Minibinder design against a Sulfolobaceae DUF302 protein

The starting design is a helical minibinder of 92 residues, set against a DUF302 domain-containing protein from Sulfolobaceae. All structures and outcomes described here are computed, and none is measured.

Starting binder: SMRELIERLKERVKEMVRERYGGKFPKFHEQFIELIEEGDFYAADLLFLAHLEDNGLPMGEEEEEIERLIERLYPLSVELRGEDDDFFRFFN

Target, possibly one domain of the full protein: MHIVKCKFSFNECEEKIKNEIKRLNAILFTEIDHKKNAEEVGLELNKCKVLYFGNPKVGTILMQKKIEISYDLPLRVSIWEKDGETYIAYKLPSEIAKEYSIESEVLKKMDEFIQTIISSVT

Co-folded model of the target and the binder:
């Protein structure tokens, strides 16, 4: 797992990542707003959100090799605020696939896809 | 124009894949053509690489050319989409 500092505020970082997902012709499948969920049960949390995204045709290529990887798909990033800074956590497709003993040249291209998104905000 | 260039590259890559793999690998060929026509070049690229790998096929000179064409198509299509978004924002 990689943790990197976003060079923007939380809200701007989130919007730039969403825009990059769209620009790269991928789909934002869903988002989980952990701060909103905490507030709904009366608890405090700094801004924290997880974005679930990808291209379903690409994810299918991996699942055709080994369906068990579906547990760890789609790709995701976690964005949170701490001490006035914004952070992003993510895993590379190659790191995920290693746990399933998947070795494939396609993983390099998939790593580049998420790295392009992360680079746009770091 | 960039749109015309994209169409020429799409036709070239479809022709090369049809000639190389259309006879022996009709399901791959059909799926690949569909992705190219939809403009999903990232998925087309990965489908092609997976096809070679799954069938033990070599990355020879023609396969490298196919890869180069797909790799050209992807950023051109992204650039074209960005241009359209800016245009619509200014006029809507």
């Amino acid at each position: 797992m990689h943790i990197v500092k976003c060079k923007f505020s939380f809200n701007e970082c989130e919007e730039k990542i969403k825009n990059e997902i769209k620009r790269l012709n991928a789909i934002l499948f869903t988002e989980i707003d952990h701060k909103k969920n905490a507030e709904e049960v009366g608890l405090e949390l700094n801004k924290c959100k997880v974005l679930y995204f990808g291209n379903p045709k690409v994810g299918t290529i991996l699942m055709q090799k080994k369906i068990e990887i579906s547990y760890d798909l789609p790709l995701r990033v976690s964005i949170w605020e701490k001490d006035g800074e914004t952070y992003i956590a993510y895993k590379l497709p190659s790191e995920i696939a290693k746990e399933y003993s998947i070795e494939s040249e396609v993983l390099k291209k998939m790593d580049e896809f998420i790295q392009t998104i992360i680079s746009s905000v770091t | 124009s960039m749109r015309e260039l994209i169409e020429r590259l799409k036709e070239r890559v479809k022709e090369m894949v049809r000639e190389r793999y259309g006879g022996k690998f009709p399901k791959f060929h059909e799926q690949f053509i569909e992705l190219i026509e939809e403009g999903d070049f990232y998925a087309a690229d990965l489908l092609f690489l997976a096809h070679l790998e799954d069938n033990g096929l070599p990355m020879g000179e023609e396969e490298e050319e196919i890869e180069r064409l797909i790799e050209r198509l992807y950023p051109l299509s992204v650039e074209l989409r960005g241009e359209d978004d800016d245009f619509f924002r200014f006029f809507n």

The binder's helix 3 lays Y42, L46 and L49 over a target patch formed by V58, V106, K109, M110 and F113. Nearby, binder acids pair with target lysines: E38 and D40 with K57, E53 and D54 with K65, and D45, E67 and E71 with K109. Binder L35 and A43 also lean on K57, while Y74, V78 and R81 in helix 4 meet the target stretch from K22 to N25. Each variant is made from, and compared with, the best design so far, called the parent.

1. In silico, E53Y should sharply lower affinity for the target. In helix 3 of the parent, E53 forms a salt bridge with target K65 and hydrogen bonds to target S104 and the backbone of E105. The tyrosine variant cannot be placed reliably on the target, so its contacts are unknown. A bulky neutral ring is probably a poor substitute for a carboxylate at this polar site.

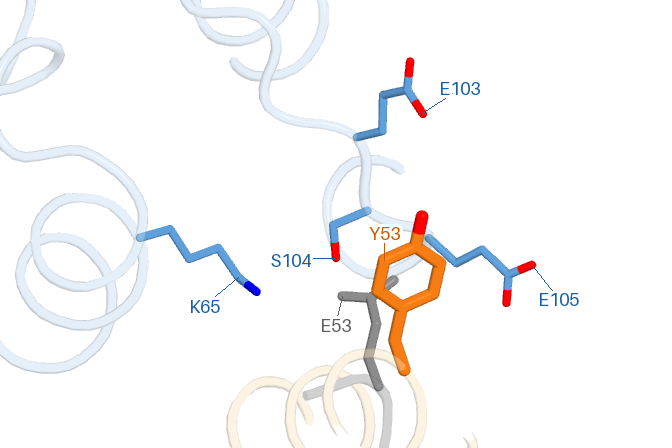
E53Y, with the old side chain in gray, the new one in orange, and target K65, E103, S104 and E105 in blue. Each close-up shows one of several predicted models, with close polar atoms joined by dashes; the description keeps to bonds found in a majority of the models.

2. As long as L35W is included, the binder is predicted to outbind the parent by a wide margin. Leucine at this helix 2 position touches only target K57, whereas tryptophan lies against both K57 and I61. Binder D40 also gains a hydrogen bond to target N25. The broad indole ring plausibly covers nonpolar surface that leucine cannot reach. This variant becomes the parent.

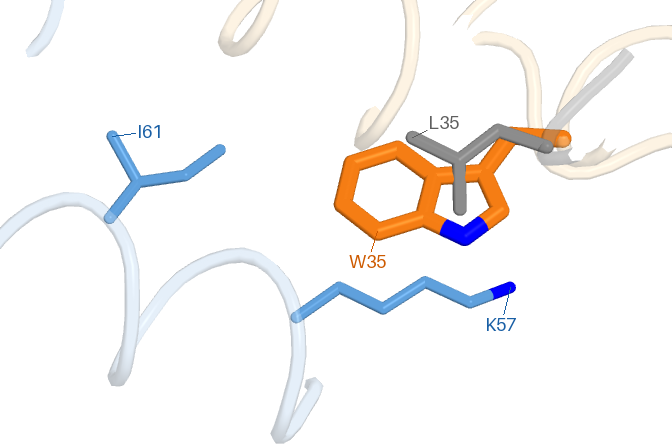
L35W beside target K57 and I61.

3. For E53Q, the predicted consequence is that binding worsens. Glutamine keeps the contact with target S104, but the salt bridge to K65 becomes a hydrogen bond, and the backbone partner changes from target E105 to E103. Since glutamine is nearly the same shape as glutamate, the missing negative charge is the likely cause.

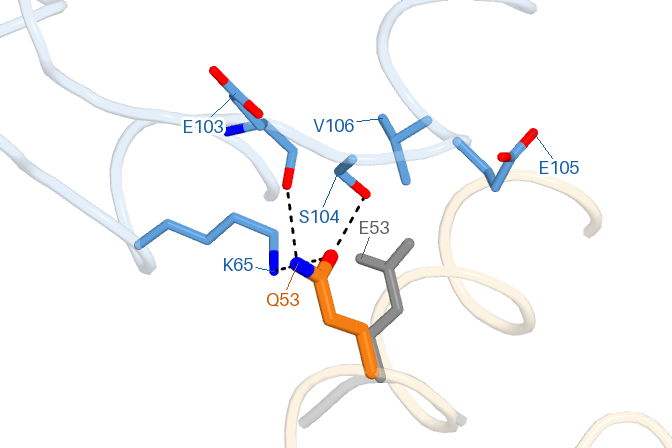
E53Q with target K65, E103, S104, E105 and V106.

4. In silico, D40N should greatly reduce affinity. D40 sits in the loop between binder helices 2 and 3, where it hydrogen bonds to target N25 and N55 and pairs with the charge of K57. With asparagine, no dependable binding arrangement emerges. The swap preserves size while removing charge, which suggests that the carboxylate helps hold this loop against the target.

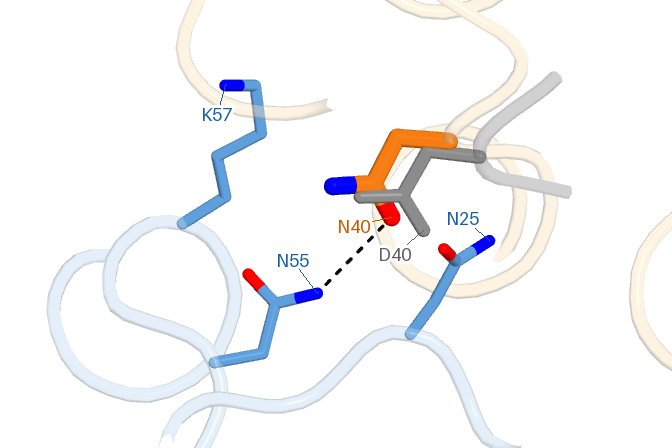
D40N near target N25, N55 and K57.

5. With L46V included, the binder is expected to far outbind the parent. L46, in helix 3, contacts target V58, V106, K109 and M110. Valine keeps V58 and V106, gives up K109 and M110, and picks up I61. Its neighbors gain too: binder Y42 meets target N55, binder L47 meets target I61, and binder L49 meets target E105. The shorter side chain may let the whole helix settle more snugly. L46V joins L35W in the new parent.

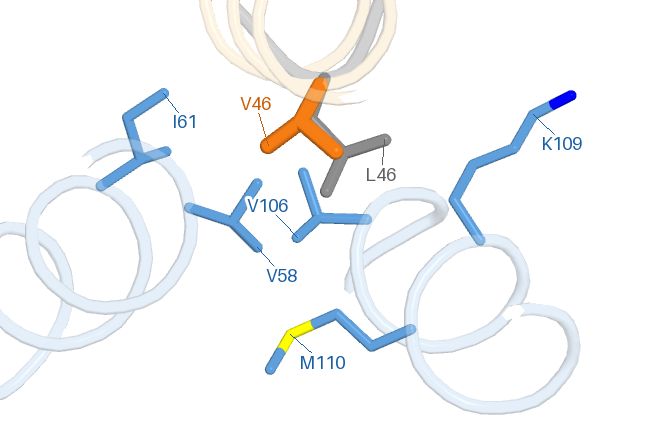
L46V among target V58, I61, V106, K109 and M110.

6. With Y42V, modelled binding worsens severely. The tyrosine, early in helix 3, spans target N55, V58, K109 and F113, while valine only grazes V58. This position seems to need the reach and flat face of a ring to cover the target's nonpolar patch.

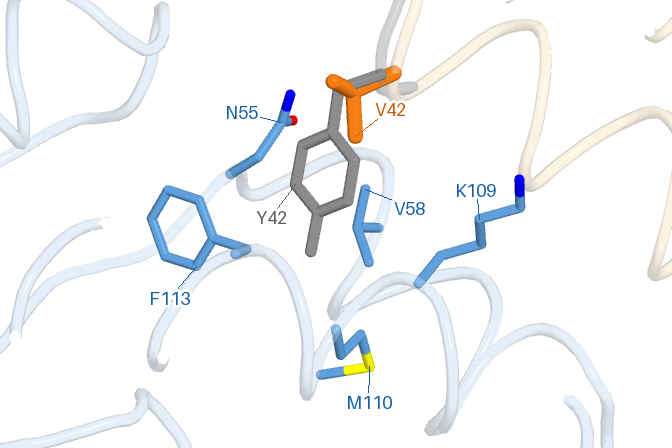
Y42V with target N55, V58, K109, M110 and F113.

7. In silico, V78A should lower affinity. In the current parent, V78 of helix 4 rests against target R23 and L24. Alanine retains only R23, and a new contact between binder D40 and target N25 apparently does not compensate. Reduced nonpolar contact at L24 is a reasonable explanation.

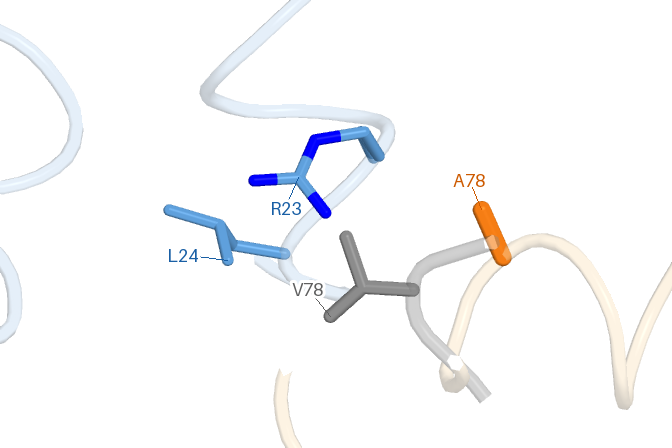
V78A next to target R23 and L24.

8. As long as L57I is the only swap, the binder is predicted to track the parent closely. Binder position 57 lies in a loop, and neither leucine nor isoleucine makes lasting contact with the target there. Moving the side chain's branch point probably matters little to the interface, and the parent keeps its leucine.

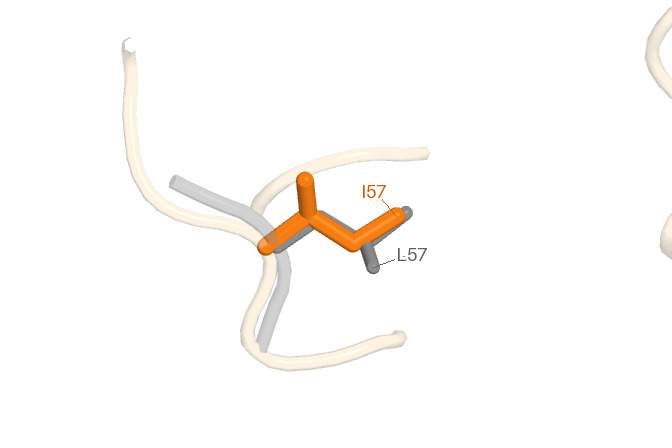
L57I, with no target residue near enough to draw.

9. The computed consequence of D54L is weaker binding. D54 in helix 3 shares target K65 with binder E53, each forming a salt bridge to it. Leucine cannot pair with that charge and finds no stable partner of its own, so the swap appears to give up an electrostatic attraction for nothing in return.

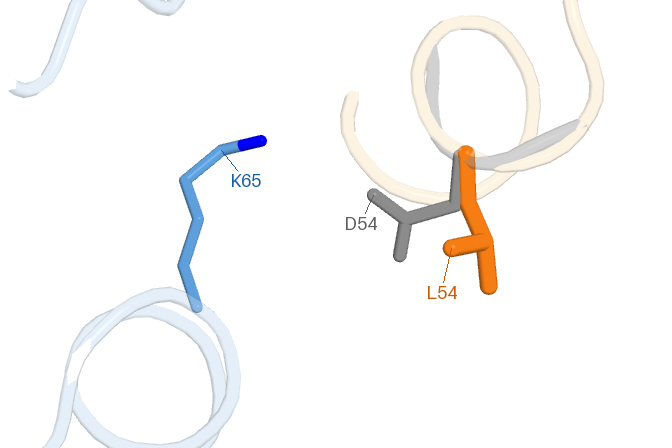
D54L alongside target K65.

10. In silico, E53W should lower affinity substantially. Tryptophan lies against target K65 and S104 but makes neither the salt bridge nor the hydrogen bonds of glutamate. Elsewhere, binder Y42 gains target M110, binder L49 gains target V106, and binder R81 hydrogen bonds to the backbone of target R23, while binder V78 loses target L24. The added contacts seem unable to replace the polar network around the carboxylate.

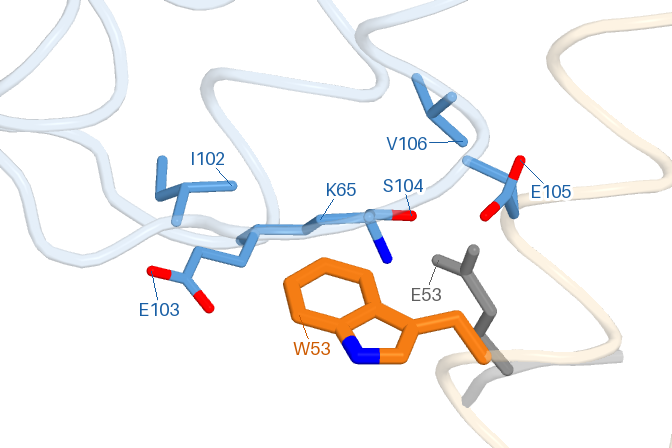
E53W with target K65 and the stretch from I102 to V106.

11. With G39T included, the binder is predicted to fall far short of the parent. G39 has no persistent target contact, and the threonine variant has no trustworthy placement, so contacts do not explain the result. One possibility is that the loop between binder E38 and D40, both partners of target K57, needs backbone angles that glycine adopts easily and a beta-branched residue resists.

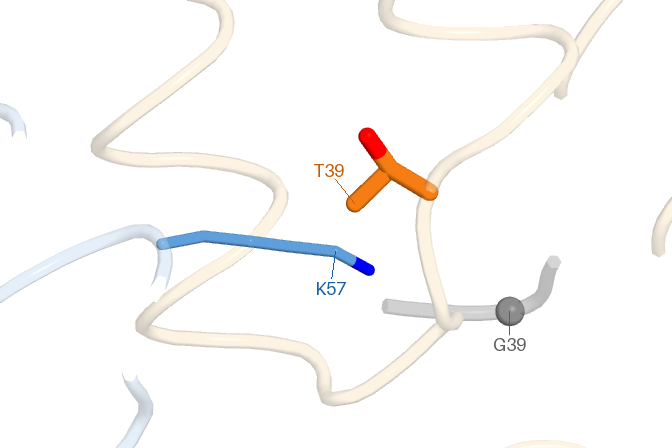
G39T near target K57, with the variant laid onto the parent's pose.

12. For D40A, the prediction is that binding worsens. Alanine still touches target K57 but loses the salt bridge to it and the hydrogen bond to N55. Binder R81 also lets go of target R23, while binder Y74 gains a hydrogen bond to the backbone of target L24. As with D40N, lost charge is the likely cause, though the contacts do not show why asparagine, tried on an earlier parent, costs more.

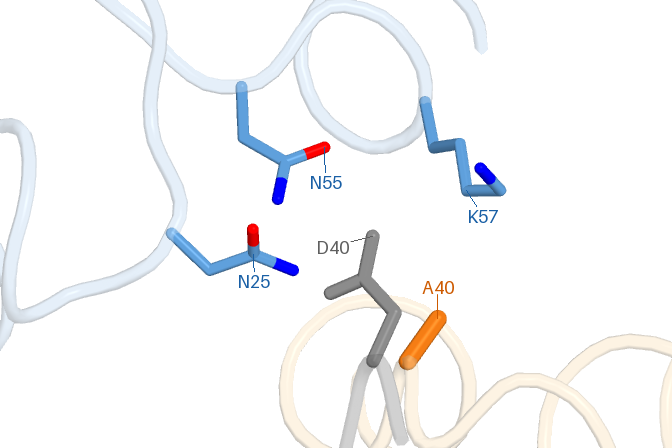
D40A with target N25, N55 and K57.

13. In silico, R12K should not appreciably alter affinity. Position 12 is in binder helix 1, where neither arginine nor lysine consistently engages the target. A swap that preserves charge outside the interface has little obvious way to affect it, and this one is not carried forward.

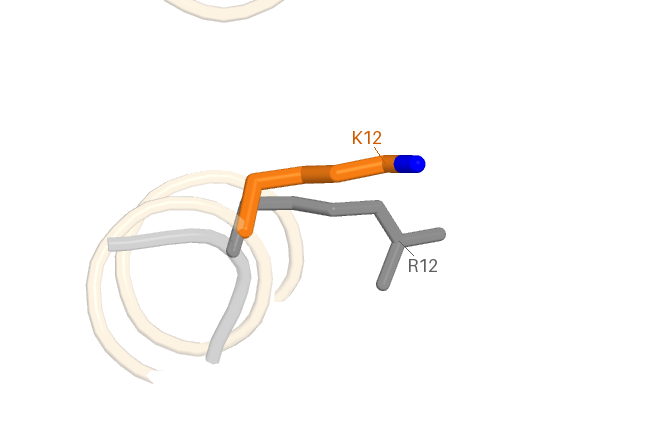
R12K, with no target residue within drawing distance.

14. With R81P included, the binder is expected to roughly match the parent. R81 in helix 4 lies against target R23 and N25, whereas proline meets target H2 as the binder shifts position. Binder V78 loses target R23 and L24, but binder Y74 now touches L24 and hydrogen bonds to its backbone, and binder L76 reaches target E112. Proline often disturbs a helix, yet here the new contacts may offset the lost ones. The parent keeps R81.

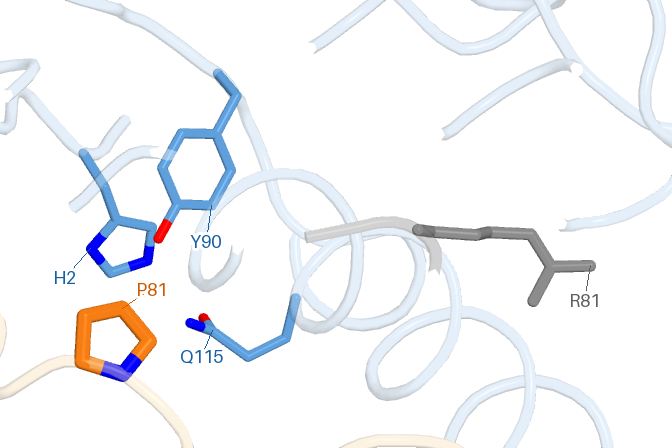
R81P with target H2, Y90 and Q115, the old binder laid onto the new pose.

15. With A43P, predicted binding worsens greatly. A43, near the start of helix 3, touches target K57, and proline extends that contact to N55 and V58. However, binder D40 loses its hydrogen bond to target N55, binder V78 loses target L24, and binder R81 loses target R23. The ring may crowd the site or distort the backbone, gaining contacts at the expense of other residues.

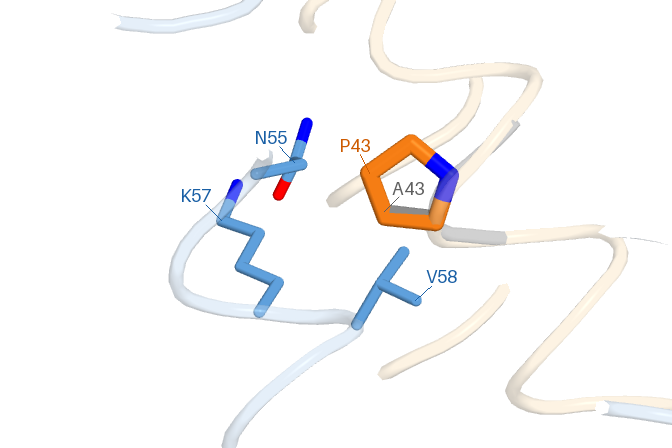
A43P beside target N55, K57 and V58.

16. In silico, A43L should cut affinity steeply. Leucine adds target N55 to alanine's contact with K57, but the surrounding interactions suffer: binder W35 leaves target I61, binder E38 loses its salt bridge to K57, and binder D40 loses its hydrogen bond to N55. Leucine is comfortable in helices, so crowding is the simplest explanation that fits both this swap and proline.

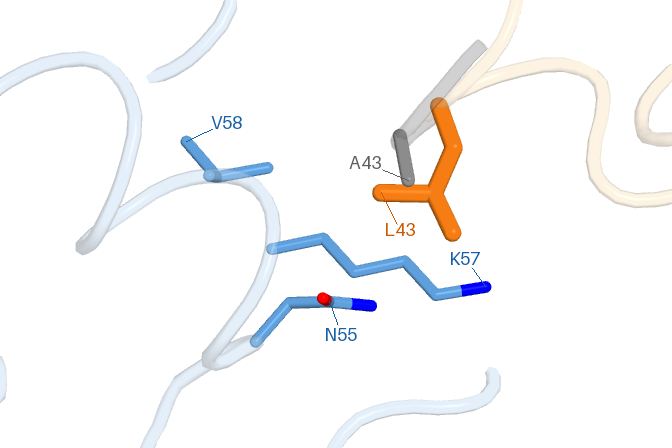
A43L beside target N55, K57 and V58.

17. As long as E53R is included, the binder is predicted to underperform the parent by a large margin. Glutamate's links to target K65, S104 and E105 disappear, and arginine forms no lasting contact in their place. Its positive charge is probably repelled by K65. Like tyrosine, glutamine and tryptophan, it lacks the carboxylate this site appears to prefer.

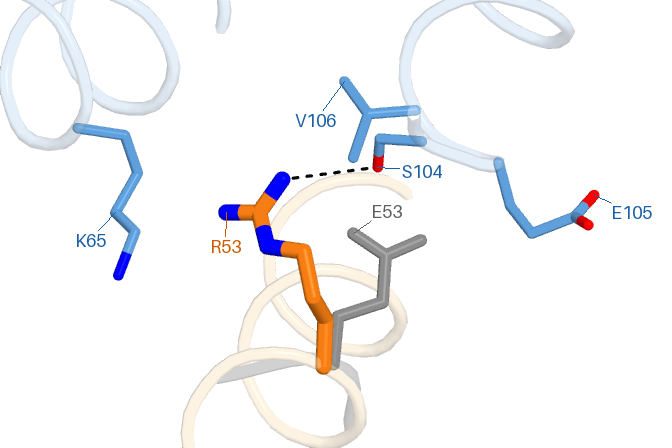
E53R with target K65, S104, E105 and V106.

18. For W35L, which restores the starting residue, computed binding worsens sharply. Leucine stays on target K57 but no longer reaches I61, and binder R81 loses target R23. This mirrors variant 2 and suggests that tryptophan's reach remains valuable even after L46V brings binder V46 and L47 onto I61.

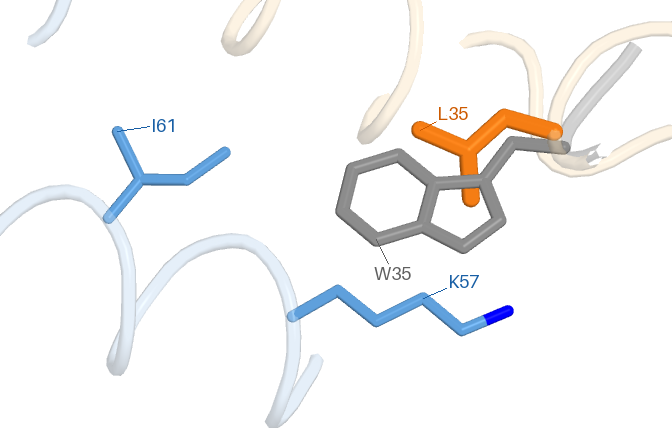
W35L next to target K57 and I61.

19. In silico, W35E should lower affinity a great deal. Glutamate lies along target K57 and forms a salt bridge with it, but the contact with I61 is gone, and binder L49 loses target E105. In the parent, K57 already pairs with binder E38 and D40, so another acid probably offers much less than the nonpolar coverage of the indole.

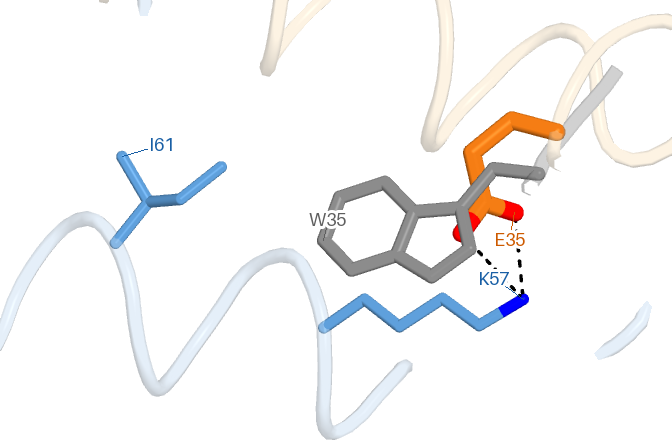
W35E next to target K57 and I61.

The best design overall is variant 5, L35W/L46V. It is predicted to bind far better than the starting design, and its interface is modelled with confidence.

Final binder: SMRELIERLKERVKEMVRERYGGKFPKFHEQFIEWIEEGDFYAADVLFLAHLEDNGLPMGEEEEEIERLIERLYPLSVELRGEDDDFFRFFN

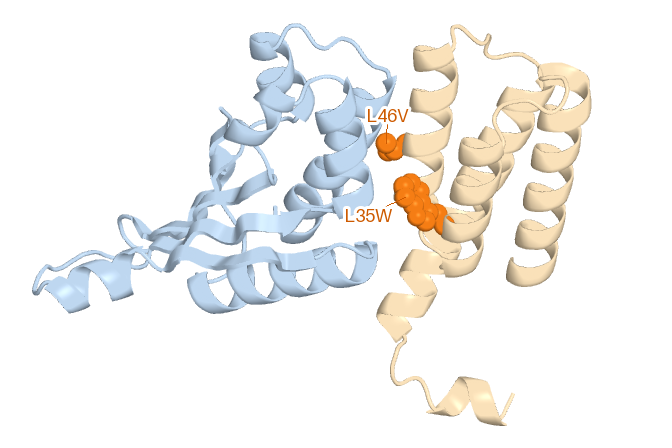
The whole final complex, with the target in pale blue, the binder in pale orange and the side chains changed by L35W/L46V as orange spheres.

Against this target, the predictions favor a closely fitted nonpolar center with side chains sized to each position. Large aromatics suit binder position 35, where tryptophan spans target K57 and I61, and position 42, where tyrosine covers target N55, V58, K109 and F113. Smaller residues do better nearby: valine is favored over leucine at binder 46, and alanine over leucine or proline at 43.

Around that center, the predictions favor acids facing the target's lysines, namely binder D40 at K57 and binder E53 and D54 at K65. Binder E38, D45 and E67 also form salt bridges, but no swap tests them. Glycine is preferred to threonine at binder 39, and valine to alanine at 78, while the swaps tried at 12, 57 and 81 make little difference. The changes to avoid, by these predictions, are neutralizing or reversing the tested acids, replacing the aromatics with smaller side chains even for a new salt bridge, and adding bulk at position 43.